# A nanobody against a bacterial LppA-like lipoprotein

The nanobody covers a patch of β-strands and adjoining loops on its target, a bacterial LppA-like lipoprotein. The strands mix leucines and valines with polar and charged side chains, while the loops carry several acidic residues. All structures and binding outcomes here are computational estimates, and none has been measured.

Target sequence: MRTSPAALLPVLVASALLGGCSAPGGLDPAEARDRFTTVLDDTQNEVGGEWENVDDPTARNCTIPLFVDGTRYPALRLADAPRDASEAAAAVTEYWQGLDYRVDSTAVGDVTELQGSGRGEVLVFRVSDDGMTLQGESECRPD

Starting nanobody: QVQLQESGGGLVQPGGSLRLSCAASGTIFFEEAIGWYRQAPGKERELVASITSDGNQKYAESVEGRFTISRDNVKNTLYLQMNSLKPEDTAMYYCRDVVQLSWGQGTQVTVSS

Here is the predicted structure of the unmutated complex.
Amino acid sequence: MRTSPAALLPVLVASALLGGCSAPGGLDPAEARDRFTTVLDDTQNEVGGEWENVDDPTARNCTIPLFVDGTRYPALRLADAPRDASEAAAAVTEYWQGLDYRVDSTAVGDVTELQGSGRGEVLVFRVSDDGMTLQGESECRPD
Amino acid sequence: QVQLQESGGGLVQPGGSLRLSCAASGTIFFEEAIGWYRQAPGKERELVASITSDGNQKYAESVEGRFTISRDNVKNTLYLQMNSLKPEDTAMYYCRDVVQLSWGQGTQVTVSS
Repeated sequence: MRTSPAALLPVLVASALLGGCSAPGGLDPAEARDRFTTVLDDTQNEVGGEWENVDDPTARNCTIPLFVDGTRYPALRLADAPRDASEAAAAVTEYWQGLDYRVDSTAVGDVTELQGSGRGEVLVFRVSDDGMTLQGESECRPD
Repeated sequence: QVQLQESGGGLVQPGGSLRLSCAASGTIFFEEAIGWYRQAPGKERELVASITSDGNQKYAESVEGRFTISRDNVKNTLYLQMNSLKPEDTAMYYCRDVVQLSWGQGTQVTVSS
């Protein structure tokens, strides 16, 4: 007489199923937002300083190729100037490149602007002797 | 890029008033946080007042109650109403786009008898 361990297995299977709910073909908009905001949070930690996160909580409509409607989320983070603007820009560049983003750097007046491309996200870091900003949008994902 | 142009500065006696304007043109972000900064001779630039797109205002303690910031999103114009001016308010006043870290060229305010 064996009480089946299979009676305990349905509980474990339910736990595994709860961990696996994602949209077909990739992340849902909320998961894409979480990945995106984690990158921003970690970028802020790489440069240090005191950051104010002022993200607009309102989702944005977007279009995926072949006219598929989607959703993405913006973010905006602000900080006072770093001790050294060049060191901050280098740290962000190295960090984003380590995550396989393509990083383009431009100078706009005395502001260094870094644009990170990859994963369908938009990442923009700006730094000068007057401050830092971190701005972007999560990947557009189907609803 | 946002291009910023300040106007309305000048020479005024203590206790007088001025209204500064900042016209924004080019790529306009009505969701941007915009503010007024000033720099007196030999001092660092300091925040005077800022306003968000939803109308939240912040002021330096030295100007609170005397200065009023406002924005006109239809005209893409930022204003600073400056009342009860003191000699200590003498500075170059700058409009700034906080997100793009961009500055106007400034307008001089001189408070002197």

Numbering runs sequentially along each chain and follows no antibody scheme. At the start, most contacts come from the binder's third complementarity-determining loop, CDR3. Its Val98 and Val99 rest on target Leu78 and Leu76, respectively, and its Leu101 lies among target Val111, Arg126, Val127, Gly131 and Thr133. Binder Arg96 and framework Trp103 both engage target Asp130.

Each step mutates the reference, meaning the best design so far, and is compared with it. Mutations carry forward only when a variant becomes the new reference.

1. The prediction is that p.Val98Phe weakens binding. Binder Val98, in CDR3, sits against target Leu78, but with phenylalanine the complex has no reliable modeled arrangement. The larger ring may be hard to accommodate in the starting design, although there are no new contacts to confirm this. The starting design remains the reference.

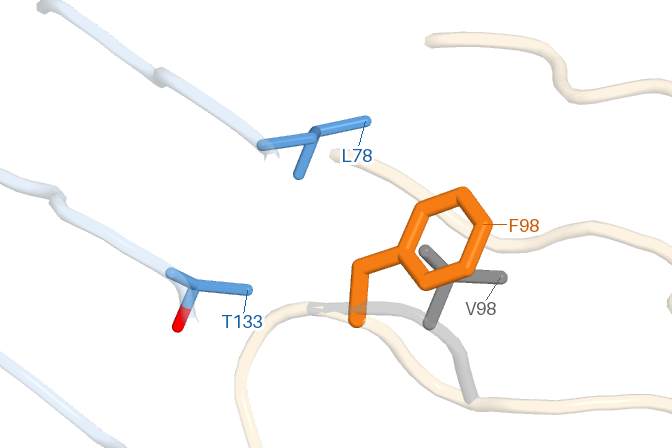
The p.Val98Phe mutation beside target Leu78 and Thr133, with the old side chain in gray, the new one in orange and target residues in blue. Dashes in these pictures mark polar contacts in a single prediction; some don't hold up in repeat predictions, and the text doesn't count them.

2. When p.Leu101Arg is modeled, the complex is greatly destabilized. The CDR3 leucine fits against target Val111, Val127 and their neighbors, whereas the arginine variant cannot be placed with confidence. A long, positively charged side chain probably suits this partly nonpolar site poorly, especially beside target Arg126. Leucine stays.

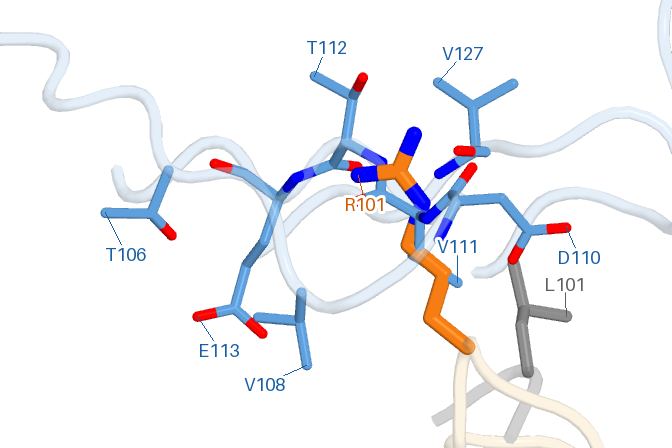
The p.Leu101Arg variant laid onto the reference pose, near target residues including Asp110, Val111, Glu113 and Val127.

3. The CDR1 combination of p.Phe29Ser, p.Glu31Leu and p.Ala33Lys is a predicted gain for binding. None of the original residues touches the target consistently, and neither do the new Ser29 and Leu31. Binder Lys33, however, reaches target Leu78, plausibly using the hydrocarbon part of its long side chain. That contact could explain the gain, but the mutations arrive together, so none can take the credit alone. All three enter the reference.

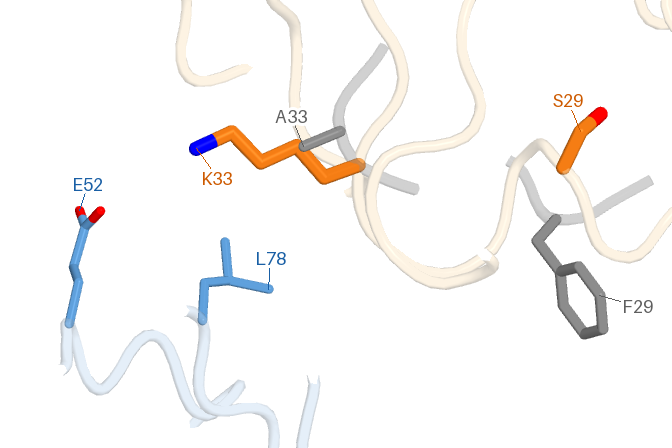
The p.Ala33Lys and p.Phe29Ser mutations, with target Glu52 and Leu78.

4. Here p.Ser53Gly, p.Val98Phe and p.Gln100Tyr together raise predicted binding. Binder position 53, in CDR2, has no lasting contact before or after. In CDR3, Phe98 makes a backbone hydrogen bond to target Thr133 in place of valine's contact with Leu78. Binder Gln100 only grazes target Val111 and Arg126, whereas Tyr100 settles against Arg126, a pairing that often suits an aromatic ring. Meanwhile, binder Leu101 loses touch with target Thr133. Notice that the mutation from step 1 now belongs to a favorable set: its effect may depend on its neighbors, or its companions may outweigh its cost. This variant becomes the reference.

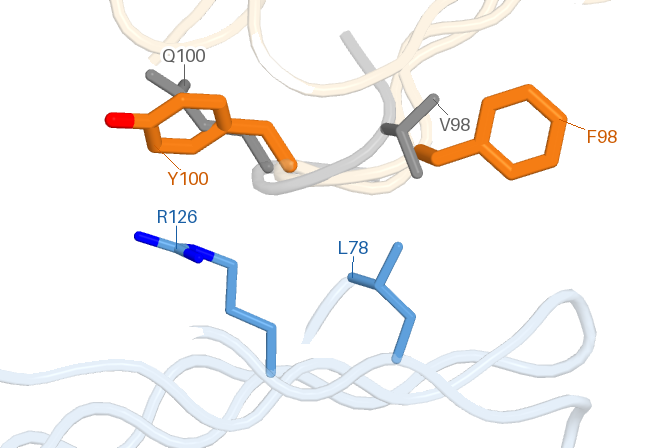
The p.Val98Phe and p.Gln100Tyr mutations, with target Leu78 and Arg126.

5. Next come p.Lys33Arg, p.Val99Ile and p.Leu101Ile. Predicted affinity for the target: much worse. In the reference, binder Lys33 now forms a salt bridge with target Glu52 as well as touching Leu78. Binder Val99 rests on target Leu76 and makes backbone hydrogen bonds to Arg126 and Thr133, while Leu101 occupies its usual site. The variant has no dependable pose. Each swap preserves chemical class, which suggests that shape matters at one or more of these positions. None is kept.

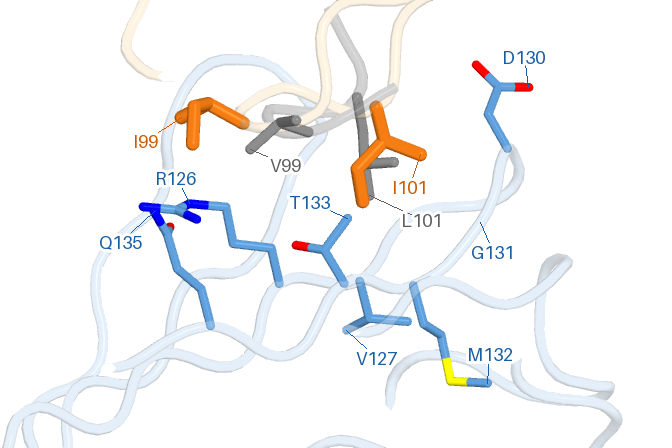
The p.Leu101Ile and p.Val99Ile mutations amid target residues including Arg126, Val127, Thr133 and Gln135.

6. In this binder, p.Arg96Val reduces computed binding. Arg96, at the base of CDR3, donates a hydrogen bond to the backbone of target Asp130, while valine makes no persistent contact. It is probably too short to reach that loop. The reference is unchanged.

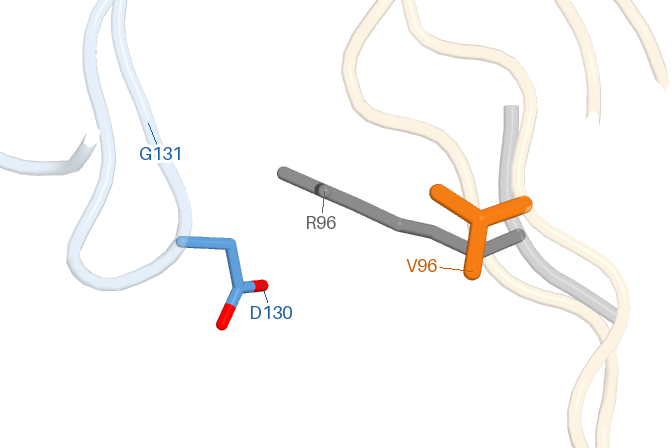
The p.Arg96Val mutation, with target Asp130 and Gly131.

7. The expectation is that p.Val99Met, p.Tyr100Thr and p.Leu101Gln sharply weaken binding. They replace a continuous stretch of CDR3 that covers target Leu76, Arg126, Val111 and Val127, and no trustworthy pose emerges. Lost nonpolar and aromatic packing is a reasonable explanation, but this step cannot divide the blame. The reference stands.

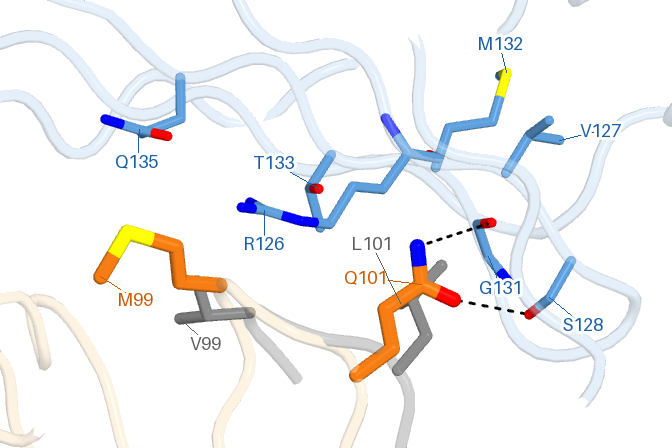
The p.Leu101Gln and p.Val99Met mutations near target residues including Arg126, Ser128, Thr133 and Gln135.

8. When p.Lys33Tyr, p.Val99Gln and p.Tyr100Asp are modeled, the complex is strongly destabilized. The binder gives up the charge that pairs with target Glu52, the small nonpolar group on Leu76 and the ring against Arg126. One might expect the new aspartate to pair with that arginine, but the pose is too uncertain to show any such compensation. These mutations are dropped.

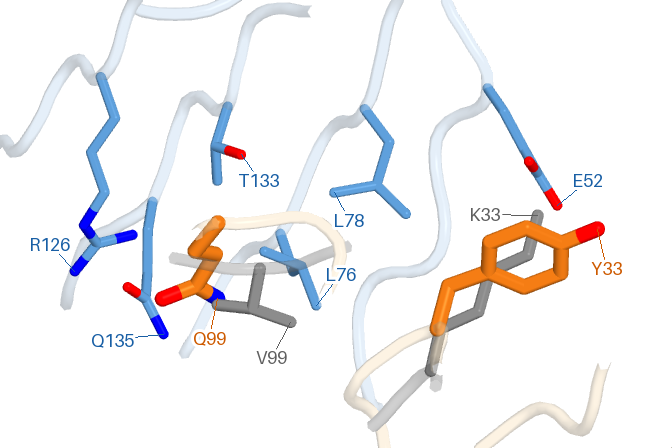
The p.Val99Gln and p.Lys33Tyr mutations laid onto the reference pose, with target residues including Glu52, Leu76, Leu78 and Arg126.

9. On its own, p.Leu101Gln is a predicted loss for binding. Glutamine keeps leucine's contact with target Val111, loses the one with Val127, and forms hydrogen bonds to Ser128 and the backbones of Arg126 and Gly131. Those bonds may fail to repay the cost of taking an amide out of water and giving up nonpolar packing. The loss is milder than in step 7, implying that the other mutations there add to the damage. Leucine is retained.

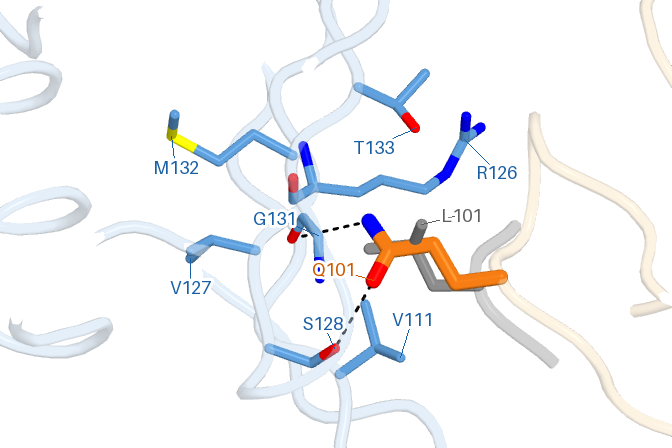
The p.Leu101Gln mutation among target residues including Val111, Arg126, Ser128 and Gly131.

10. Here p.Leu101Thr greatly lowers modeled binding. Leucine spans the space between target Val111, Val127 and Gly131, whereas the threonine variant finds no convincing placement. Threonine is shorter, more polar and branched close to the backbone, so it probably fills that space badly. The reference stays as it is.

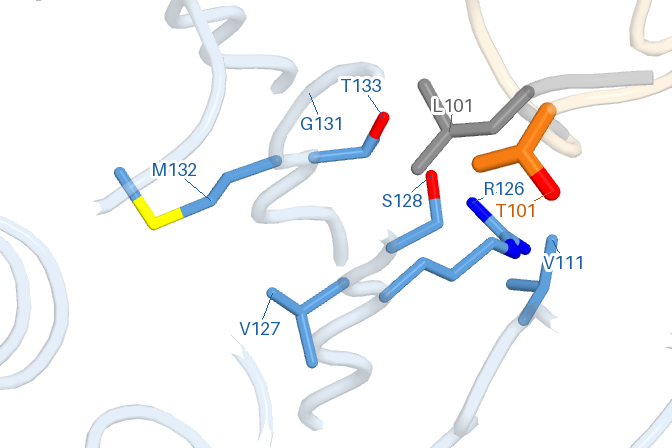
The p.Leu101Thr variant laid onto the reference pose, with target residues including Val111, Val127 and Gly131.

11. This step introduces p.Lys33Asp, p.Val99Gln and p.Leu101Tyr. Expected affinity for the target: far worse. Aspartate would put a negative charge where lysine pairs with target Glu52, glutamine would bring a polar group to Leu76, and tyrosine could crowd the site by Val111. These remain inferences, because the variant's bound geometry is unresolved. Nothing carries forward.

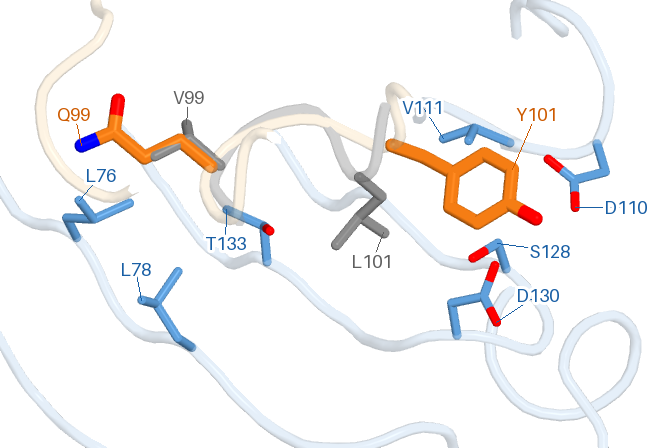
The p.Leu101Tyr and p.Val99Gln mutations laid onto the reference pose, near target residues including Leu76, Val111, Asp130 and Thr133.

12. In this binder, p.Leu101Phe reduces predicted binding. The ring keeps leucine's partners and adds target Asp130, Met132 and Thr133, while binder Glu32 gains a salt bridge with target Arg60. However, binder Arg96 and Trp103 lose their hydrogen bonds to target Asp130, and binder Val99 loses its backbone bond to Arg126. Binder Asp54 also comes close to the like-charged target Asp56. The extra bulk seems to shift the nanobody, trading local contact for a poorer overall fit. The reference keeps leucine.

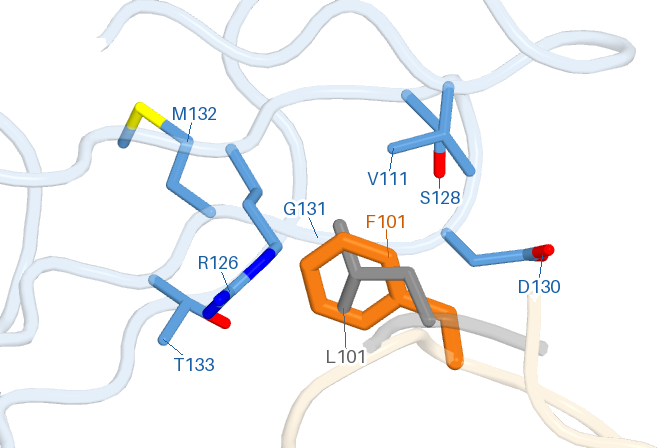
The p.Leu101Phe mutation among target residues including Val111, Arg126, Asp130 and Met132.

13. The prediction is that p.Arg96Phe strengthens binding. Arginine's hydrogen bond to the backbone of target Asp130 gives way to a ring lying against that residue. Read alongside step 6, this suggests that the hydrogen bond is dispensable provided the side chain is large enough to maintain contact with the loop. Phe96 joins the reference.

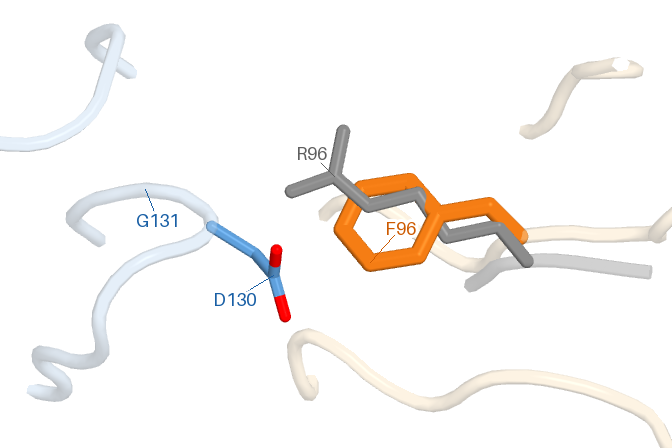
The p.Arg96Phe mutation, with target Asp130 and Gly131.

14. When p.Glu32Asp is modeled, the complex is essentially unaffected. Either acidic residue at this CDR1 position rests against target Leu76, so shortening the side chain preserves both charge and contact. The reference keeps Glu32.

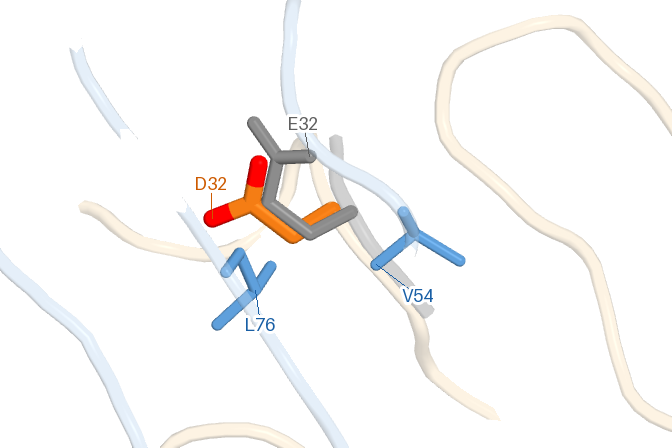
The p.Glu32Asp mutation, with target Val54 and Leu76.

15. The mutation p.Ile34Lys is a computed gain for binding. Neither residue at this CDR1 position holds a contact with the target, but its neighbors acquire some. Binder Ser29 forms a hydrogen bond to target Gln135, binder Phe30 meets target Glu137, and binder Leu31 meets target Asp55. The benefit therefore looks indirect, perhaps arising from a repositioned loop. Lys34 enters the reference.

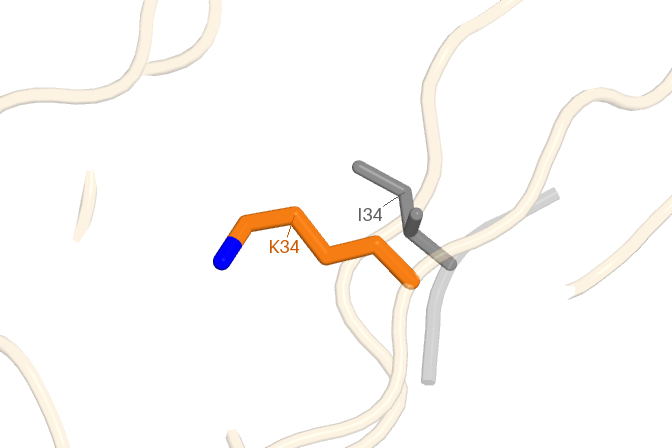
The p.Ile34Lys mutation, with no target residue close enough to be drawn.

16. Here p.Glu32Asp, applied to the updated reference, keeps predicted binding about steady. Both glutamate and aspartate now only brush target Leu76. Binder Phe30 and Leu31 lose their respective contacts with target Glu137 and Asp55, which suggests that those particular contacts contribute little. Glu32 stays.

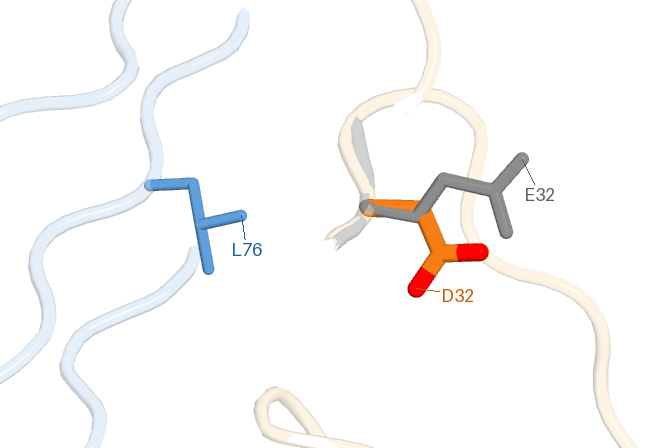
The p.Glu32Asp mutation beside target Leu76.

The best design overall is the reference from step 15, predicted to bind far better than the starting nanobody. It carries p.Phe29Ser, p.Glu31Leu, p.Ala33Lys, p.Ile34Lys, p.Ser53Gly, p.Arg96Phe, p.Val98Phe and p.Gln100Tyr.

Final nanobody: QVQLQESGGGLVQPGGSLRLSCAASGTISFLEKKGWYRQAPGKERELVASITGDGNQKYAESVEGRFTISRDNVKNTLYLQMNSLKPEDTAMYYCFDFVYLSWGQGTQVTVSS

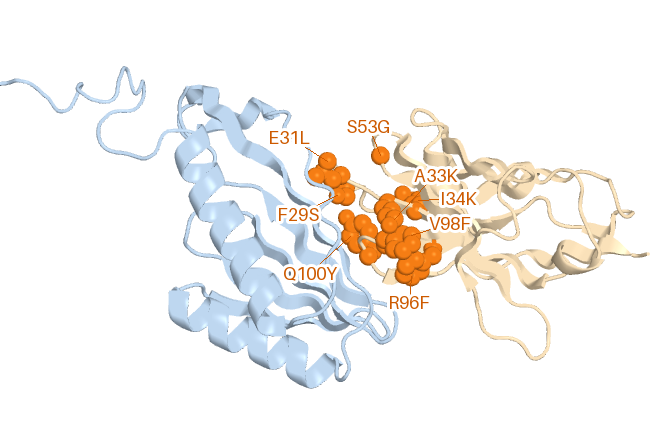
The whole final complex, with the target in pale blue, the binder in pale orange and side chains that differ from the start as orange spheres.

Against this target, the predictions favor a closely fitted, largely nonpolar and aromatic CDR3. The clearest preference is for leucine at binder position 101, beside target Val111 and Val127. At binder position 96, phenylalanine does better than arginine and valine does worse, with the ring joining Trp103 against target Asp130. The favored design also places Phe98 on target Leu78, Val99 on Leu76 and Tyr100 on Arg126, although support for those choices comes only from combined mutations.

In CDR1, the predictions favor Lys34, apparently for its effect on the loop, and designs in which Lys33 pairs with target Glu52. Binder position 32 accepts either acidic residue. The changes to avoid are charged, polar or bulkier replacements for Leu101, simultaneous substitutions of Val99 and other contact residues, and added bulk that costs the binder its hydrogen bonds to target Arg126 and Asp130.